# Tuning a nanobody against adenylate kinase

The target is adenylate kinase from Sulfurisphaera tokodaii.

Target sequence: MKIGIVTGIPGVGKTTVLSKVKEILEEKKINNKIVNYGDYMLMTAMKLGYVNNRDEMRKLPVEKQKQLQIEAARGIANEAKEGGDGLLFIDTHAVIRTPSGYLPGLPKYVIEEINPRVIFLLEADPKVILDRQKRDTSRSRSDYSDERIISETINFARYAAMASAVLVGATVKIVINVEGDPAVAANEIINSML

Starting nanobody, numbered sequentially along its chain: QVQLVESGGALVQPGGSLRLSCAASGFTVRYHVMSWYRQAPGKEREWVAAIFPLSGDTSYEDSVKGRFTISRDDARNTVYLQMNSLKPEDTAVYYCARLPGDDTDDGPYWGQGTQVTVSS

Here is the predicted structure of the unmutated complex.
């Protein structure tokens, strides 16, 4: 299978777009798989007996977390190799915003194991993303309603994706999610892989 | 509102079979990590099996591998646990769970549990 990575910051609509990608590929009878990277890590950690849930995974020593990232990347790459012709998409993050700074989601020891053809950056207008985050959060102490932080995170995701792409010779492609029409982004992602 | 309702727990003899059901409402099971856990008397709740969103990949705890099968019916929004070759050590309350997603702290969500008793 050809491997594409699909990334996007929270509020961009990545889940909706990927659901549409799956729907279109099924309609076209194209052999496909969509995996979430963090879920694959959890599955790996559970199979190895390290954890019973995601909270325990986050508490593992940094060494074990790195090993899980590598094992998950290898597992996905092996499934793509054994899966024959078709498309495999990895749902993940190019960057993770943390209190201590931006953490790369696709470091060398991950991206080299995956060896993707394309890294997709799913994007939308920062104002639209902010509005979605405000509407989707029932928590009273949610984000600092700050469009600048969203724009900054989009830029760091672009930088991180390109840095990862250089390591393996992948293409980085920005894909705009059209409000109310996830099929536009979904078709662009699919057509870039065919 | 997220709800999970387990059913199908019973008393069975060793070597018997059961199918547990988990009817879900307020969300679509296809898009979430769905799992079965069990809790024997005096023990901590332990993971049994999981089915992963979209891909449909499955994973099992070693002691149930080859005997238990997790599956889902997307049309009925229901998750199943087929339990074959049941042993006395499989006696527990079985819980269906929706685990939190990769980038959320939303959950886990638990059902009320269903009792499985394996005894001669």
């Amino acid at each position: 299978m050809k491997i594409g990575i699909v990334t996007g910051i929270p509020g961009v609509g990545k889940t909706t777009v990927l659901s549409k990608v799956k729907e279109i590929l099924e309609e076209k009878k194209i052999n496909n798989k969509i995996v979430n990277y963090g879920d694959y890590m959890l599955m790996t950690a559970m199979k190895l007996g390290y954890v019973n849930n995601r909270d325990e995974m986050r508490k593992l020593p940094v060494e074990k977390q790195k090993q899980l990232q590598i094992e998950a990347a290898r597992g996905i790459a092996n499934e793509a190799k054994e899966g024959g012709d078709g498309l495999l998409f990895i749902d993940t993050h190019a960057v993770i915003r943390t209190p201590s700074g931006y953490l790369p989601g696709l470091p060398k020891y991950v991206i080299e194991e995956i060896n993707p053809r394309v890294i997709f950056l799913l994007e939308a207008d920062p104002k639209v993303i902010l509005d979605r985050q405000k509407r989707d959060t029932s928590r009273s102490r949610s984000d600092y309603s700050d469009e600048r932080i969203i724009s900054e995170t989009i830029n760091f995701a672009r930088y991180a994706a390109m840095a990862s792409a250089v390591l393996v010779g992948a293409t980085v492609k920005i894909v705009i999610n059209v409000e109310g029409d996830p099929a536009v982004a979904a078709n662009e992602i699919i057509n870039s892989m065919l | 509102q997220v709800q999970l309702v387990e059913s199908g727990g019973a008393l069975v003899q060793p070597g018997g079979s059961l199918r547990l059901s988990c009817a879900a409402s307020g969300f679509t099971v296809r898009y979430h990590v769905m799992s079965w856990y069990r809790q024997a008397p005096g023990k901590e709740r332990e993971w049994v099996a999981a089915i992963f969103p979209l891909s449909g990949d499955t994973s099992y705890e070693d002691s149930v591998k080859g005997r238990f099968t997790i599956s889902r019916d997307d049309a009925r929004n229901t998750v199943y646990l087929q339990m074959n070759s049941l042993k006395p050590e499989d006696t527990a309350v079985y819980y269906c769970a929706r685990l939190p997603g990769d980038d959320t702290d939303d959950g886990p969500y638990w059902g009320q549990g269903t009792q499985v008793t394996v005894s001669s």

Every structure and binding outcome here is predicted by computation, and none is measured.

## CDR3 and the target's arginines

Problem: How do S59->L in CDR2 and G101->E, D102->Q and D105->A in CDR3 compare with the starting template?

Solution: The mutant ranks about the same, so the template stays. Salt bridges from D102 to target R54 and from D105 to target R58 disappear. In a shifted pose, E101 pairs with target R139, Q102 hydrogen-bonds to the backbone of target G38, and the larger L59 rests against target M43, M46 and K47. The gains and losses plausibly cancel.

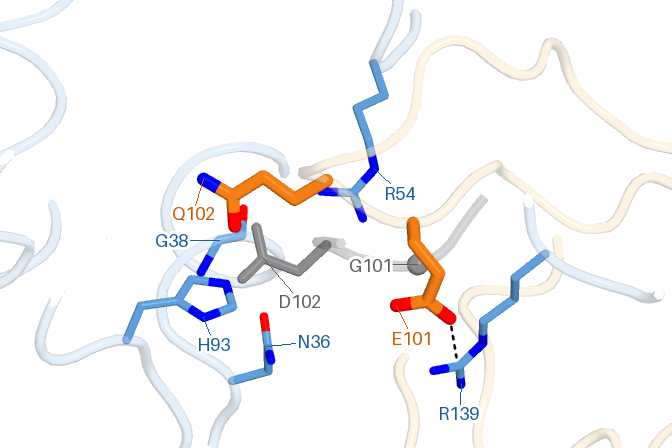
D102->Q and G101->E near target G38, R54 and R139, with old side chains gray, new ones orange and target residues blue. Only one of the repeated predictions is pictured each time, with dashes for its possible hydrogen bonds; some don't hold up in repeat predictions, and the text doesn't count them.

Problem: What follows from Y31->L in CDR1 with T104->S and D105->N in CDR3?

Solution: This mutant ranks better and becomes the template. Y31 only grazes target S19, whereas L31 settles against target T15. The S104 backbone hydrogen-bonds to target R58. N105 trades a salt bridge for a hydrogen bond to that arginine, touches target S140 and makes a backbone-to-backbone bond with target S138. In CDR2, S55 gains a similar bond with target I34. The benefit may come from this broader network, but no mutation can be credited alone.

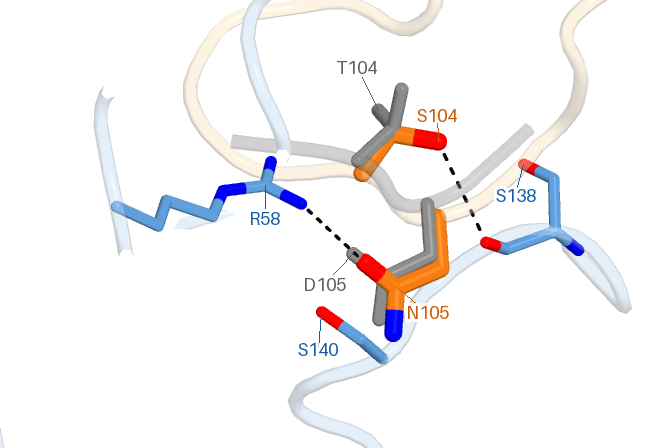
D105->N and T104->S beside target R58, S138 and S140.

Problem: How does the template respond to P53->F in CDR2 with D102->S and D103->N in CDR3?

Solution: It ranks far worse, and the mutations are dropped. In the template, P53 lies against target D39, while D102 and D103 form salt bridges with target R54 and R139. The mutant cannot be placed reliably, so its contacts are unknown. Losing both charges or introducing a bulky ring could be responsible.

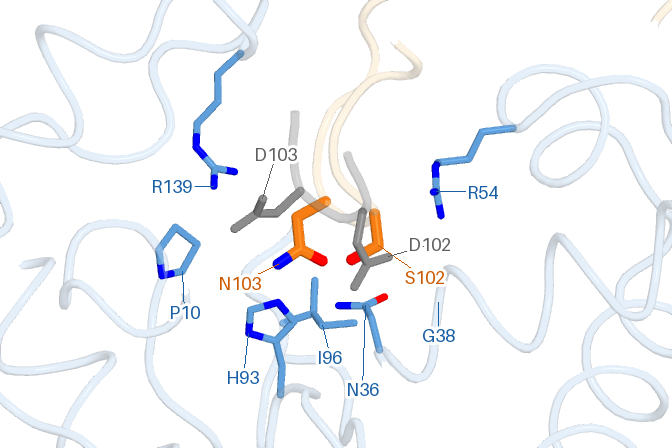
D103->N and D102->S with target R54, H93 and R139.

## CDR2 near target K33 and E79, alongside CDR3

Problem: What is the effect of D57->N in CDR2 with G101->P and D102->E in CDR3?

Solution: The combination is expected to hurt and is not kept. N57 still touches target M43 but loses the salt bridge to target K33. Position 102 gives up target R54 and H93 for the backbone of target G38. P101 meets target S138 and R139, where glycine only brushes target R54 and R58. Proline may constrain the loop unfavorably, and binder P53, L54 and S55 also lose contacts.

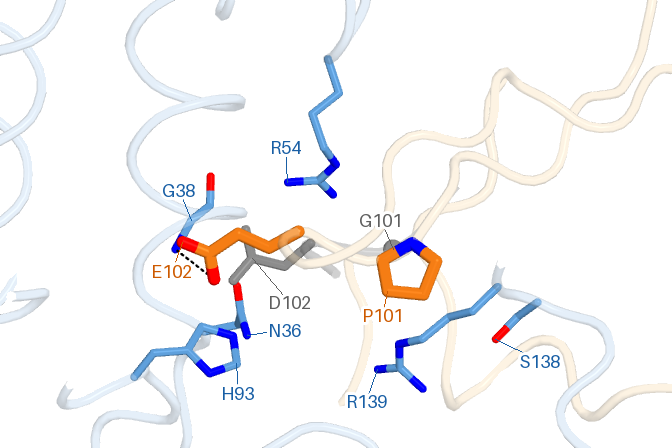
D102->E and G101->P among target G38, R54, H93, S138 and R139.

Problem: What if D57->N and D102->E come instead with L99->Q and D106->E in CDR3?

Solution: The mutant ranks slightly better and is the new template. N57 hydrogen-bonds to target K33 and E79. An amide can both donate and accept, which may suit this oppositely charged pair better than an aspartate repelled by E79. Q99 reaches target N53, where leucine scarcely meets target M46. E102 bonds to target N36 and, through its backbone, target R58, while E106 loosens the contact with target S138. Both shared mutations also occur in the preceding mutant, so their companions evidently matter.

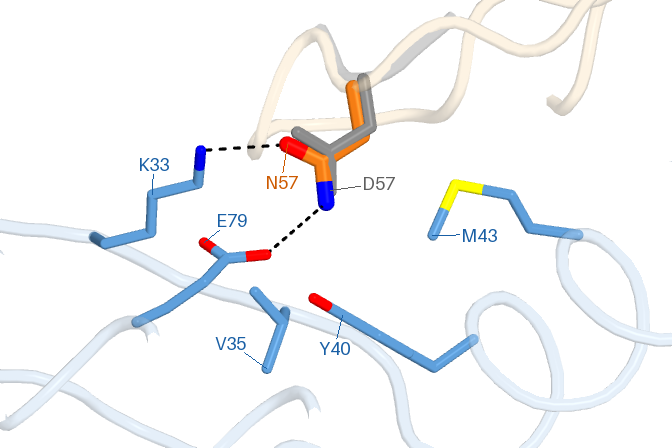
D57->N beside target K33, M43 and E79.

## Contacts across the three loops

Problem: Where do R30->E and V33->K in CDR1, S55->D in CDR2 and E106->V in CDR3 leave the design?

Solution: It ranks far worse, with no dependable binding arrangement, and the template stands. R30, V33 and E106 have only marginal contacts beforehand, but S55 fits against the target strand at K33, I34 and V35. Aspartate might disturb that fit, or the long lysine at binder position 33 might crowd the interface.

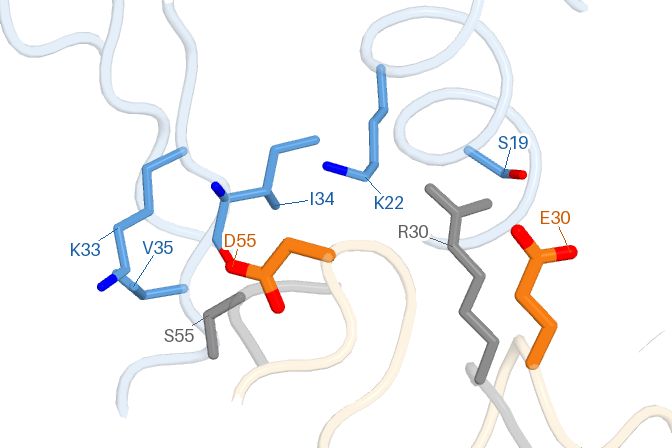
S55->D and R30->E with target S19, K22, K33, I34 and V35.

Problem: How does CDR3 fare with Q99->Y, G101->E, D103->Q and E106->S?

Solution: These mutations are expected to hurt greatly and are discarded. In the template, Q99 touches target N53, D103 touches target P10, and the G101 backbone bonds to target R58. No trustworthy complex emerges for comparison. Larger side chains at 99 and 101 may obstruct the loop, although E101 is tolerated in the first mutant.

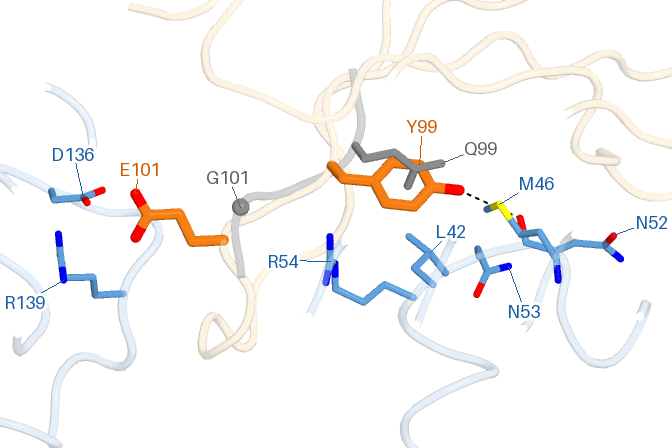
Q99->Y and G101->E with target M46, N53, R54 and R139.

Problem: What comes of T28->P and R30->I in CDR1, F52->Y in CDR2 and Q99->L in CDR3?

Solution: The ranking is essentially unchanged, and so the template remains. P28, I30 and L99 make no lasting contact. Y52 keeps an aromatic ring against target D39 and M43 but loses target L42. Backbone bonds from binder P100 and G101 to the target arginines give way to bonds from N105 and E106 to target S138, perhaps an even exchange.

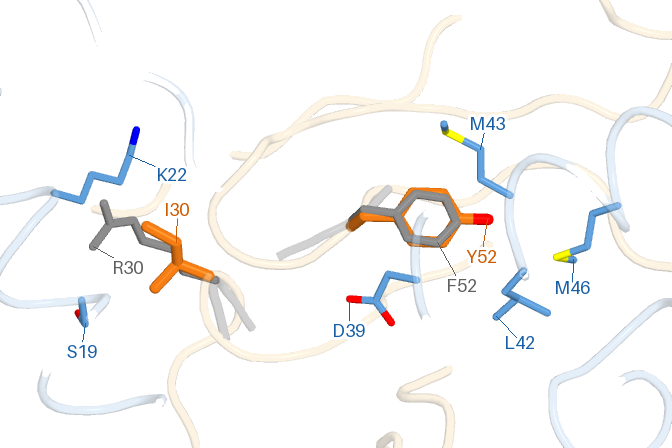
F52->Y and R30->I with target S19, K22, D39, L42 and M43.

Problem: How do R30->L and V33->N in CDR1 combine with P100->Y and G101->T in CDR3?

Solution: The mutant ranks far worse and is set aside. The template's P100 and G101 offer backbone hydrogen bonds to target R54 and R58. Replacing both proline and glycine could reshape this stretch, but the mutant's placement is too uncertain to show it, and the CDR1 mutations may contribute.

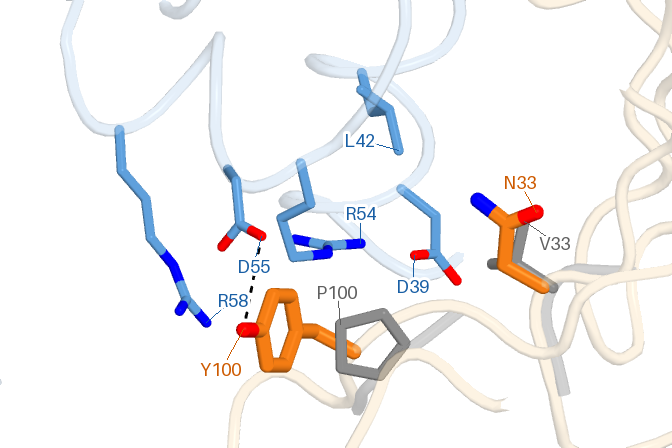
P100->Y and V33->N with target D39, L42, R54 and R58.

## The target's K33 to M43 surface and nearby arginines

Problem: What does N57->Y in CDR2 do alone?

Solution: It is expected to hurt, so N57 stays. Tyrosine spreads over target K33, V35, Y40 and E79 and still hydrogen-bonds to E79, but the bond to K33 is gone. Binder F52 also loses target L42, and P53 loses target D39. The ring seems to win its own contacts at the expense of its neighbors' fit.

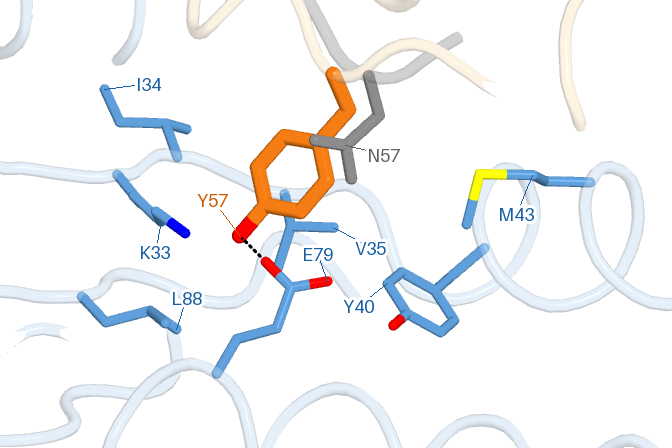
N57->Y among target K33, V35, Y40, M43 and E79.

Problem: What happens with R30->W in CDR1, P53->N and N57->K in CDR2, and S104->E in CDR3?

Solution: The result ranks far worse and is not carried forward. W30 gains contact with target S19, K22 and I34, N53 bonds to the backbone of target I34, and E104 preserves the backbone bond to target R58. However, K57 loses the hydrogen bonds to target K33 and E79 and brings positive charge near target K47. The pose shifts, and framework Y37 loses its bond to target N52. Repulsion and displacement may outweigh the added packing.

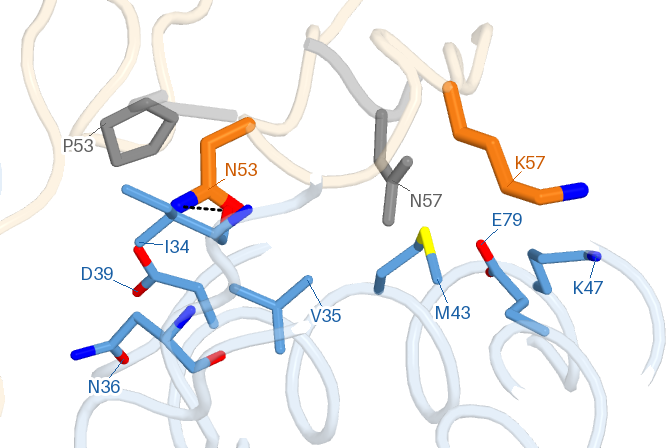
N57->K and P53->N with target I34, D39, M43, K47 and E79.

Problem: How do the CDR3 mutations Q99->L, G101->P and E102->D rank?

Solution: They rank worse, leaving the template in place. L99 loses target N53, and P101 lacks glycine's backbone bond to target R58. The shorter D102 touches target R54 and keeps its backbone bond to R58, but no longer bonds to target N36. Binder N57 also loses its hydrogen bonds. Both mutants containing P101 rank worse, which casts suspicion on proline without isolating it.

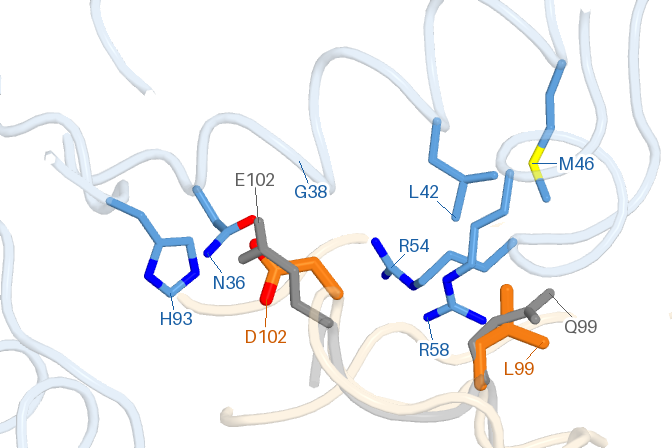
E102->D and Q99->L with target N36, L42, M46, R54 and R58.

Problem: What is the effect of P53->G alone in CDR2?

Solution: This mutant ranks far better and becomes the template. Proline rests against target D39, whereas glycine has no steady contact, so the contacts do not explain the gain. Removing the ring may relieve crowding or allow a more suitable backbone shape. Whatever the mechanism, the credit belongs to this one mutation.

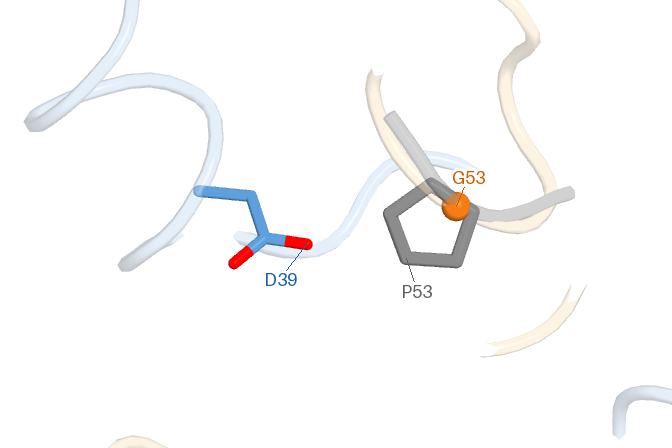
P53->G beside target D39.

## CDR1 at the edge of the interface

Problem: How does H32->Y in CDR1 compare with the template?

Solution: It makes little difference to the ranking, and H32 is retained. Neither side chain touches the target consistently, which probably explains the tolerance. Elsewhere, binder R30 gains a salt bridge to target E23 and V33 meets target L42, while W47 loses target N52 and N57 loses target M43.

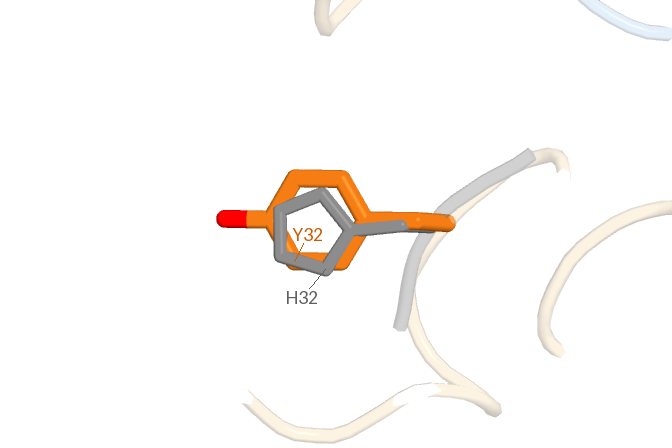
H32->Y, with no target residue close enough to be drawn.

## What this target wants from a binder

The best design is the template established by P53->G, which also carries Y31->L, D57->N, L99->Q, D102->E, T104->S, D105->N and D106->E. It ranks far better than the start, and its interface is predicted with confidence.

Best sequence: QVQLVESGGALVQPGGSLRLSCAASGFTVRLHVMSWYRQAPGKEREWVAAIFGLSGNTSYEDSVKGRFTISRDDARNTVYLQMNSLKPEDTAVYYCARQPGEDSNEGPYWGQGTQVTVSS

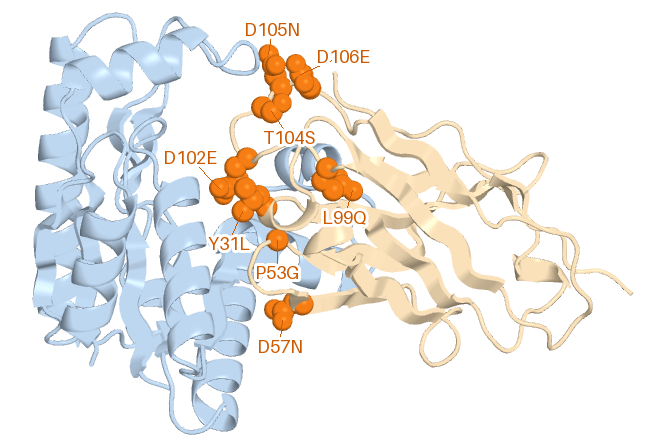
The whole final complex, with the target pale blue, the binder pale orange and side chains that differ from the start as orange spheres.

The predictions favor hydrophobic packing supported by compact polar residues. Binder F52 covers target D39, L42 and M43, L54 meets target L18 and I34, and L31 meets target T15. Framework aromatics contribute too, with W47 against target M46 and Y37 bonded to the backbone of target N52. Within CDR2, the clearest preference is glycine at 53. A small serine at 55 fits the target strand, and a neutral amide at 57 serves both target K33 and E79.

In CDR3, the favored design keeps P100 and G101, with the proline backbone bonded to target R54. It places polar Q99 against target N53 and acidic D103 against target R139.

The predictions argue against tyrosine at binder position 57. Less certainly, because the mutations come in groups, they disfavor lysine at 33 or 57, a bulky ring at 53 or 100, aspartate at 55, proline at 101, and removing the acids at 102 and 103 together. Overall, they appear to favor a good fit of the whole loop over extra contacts from any one side chain.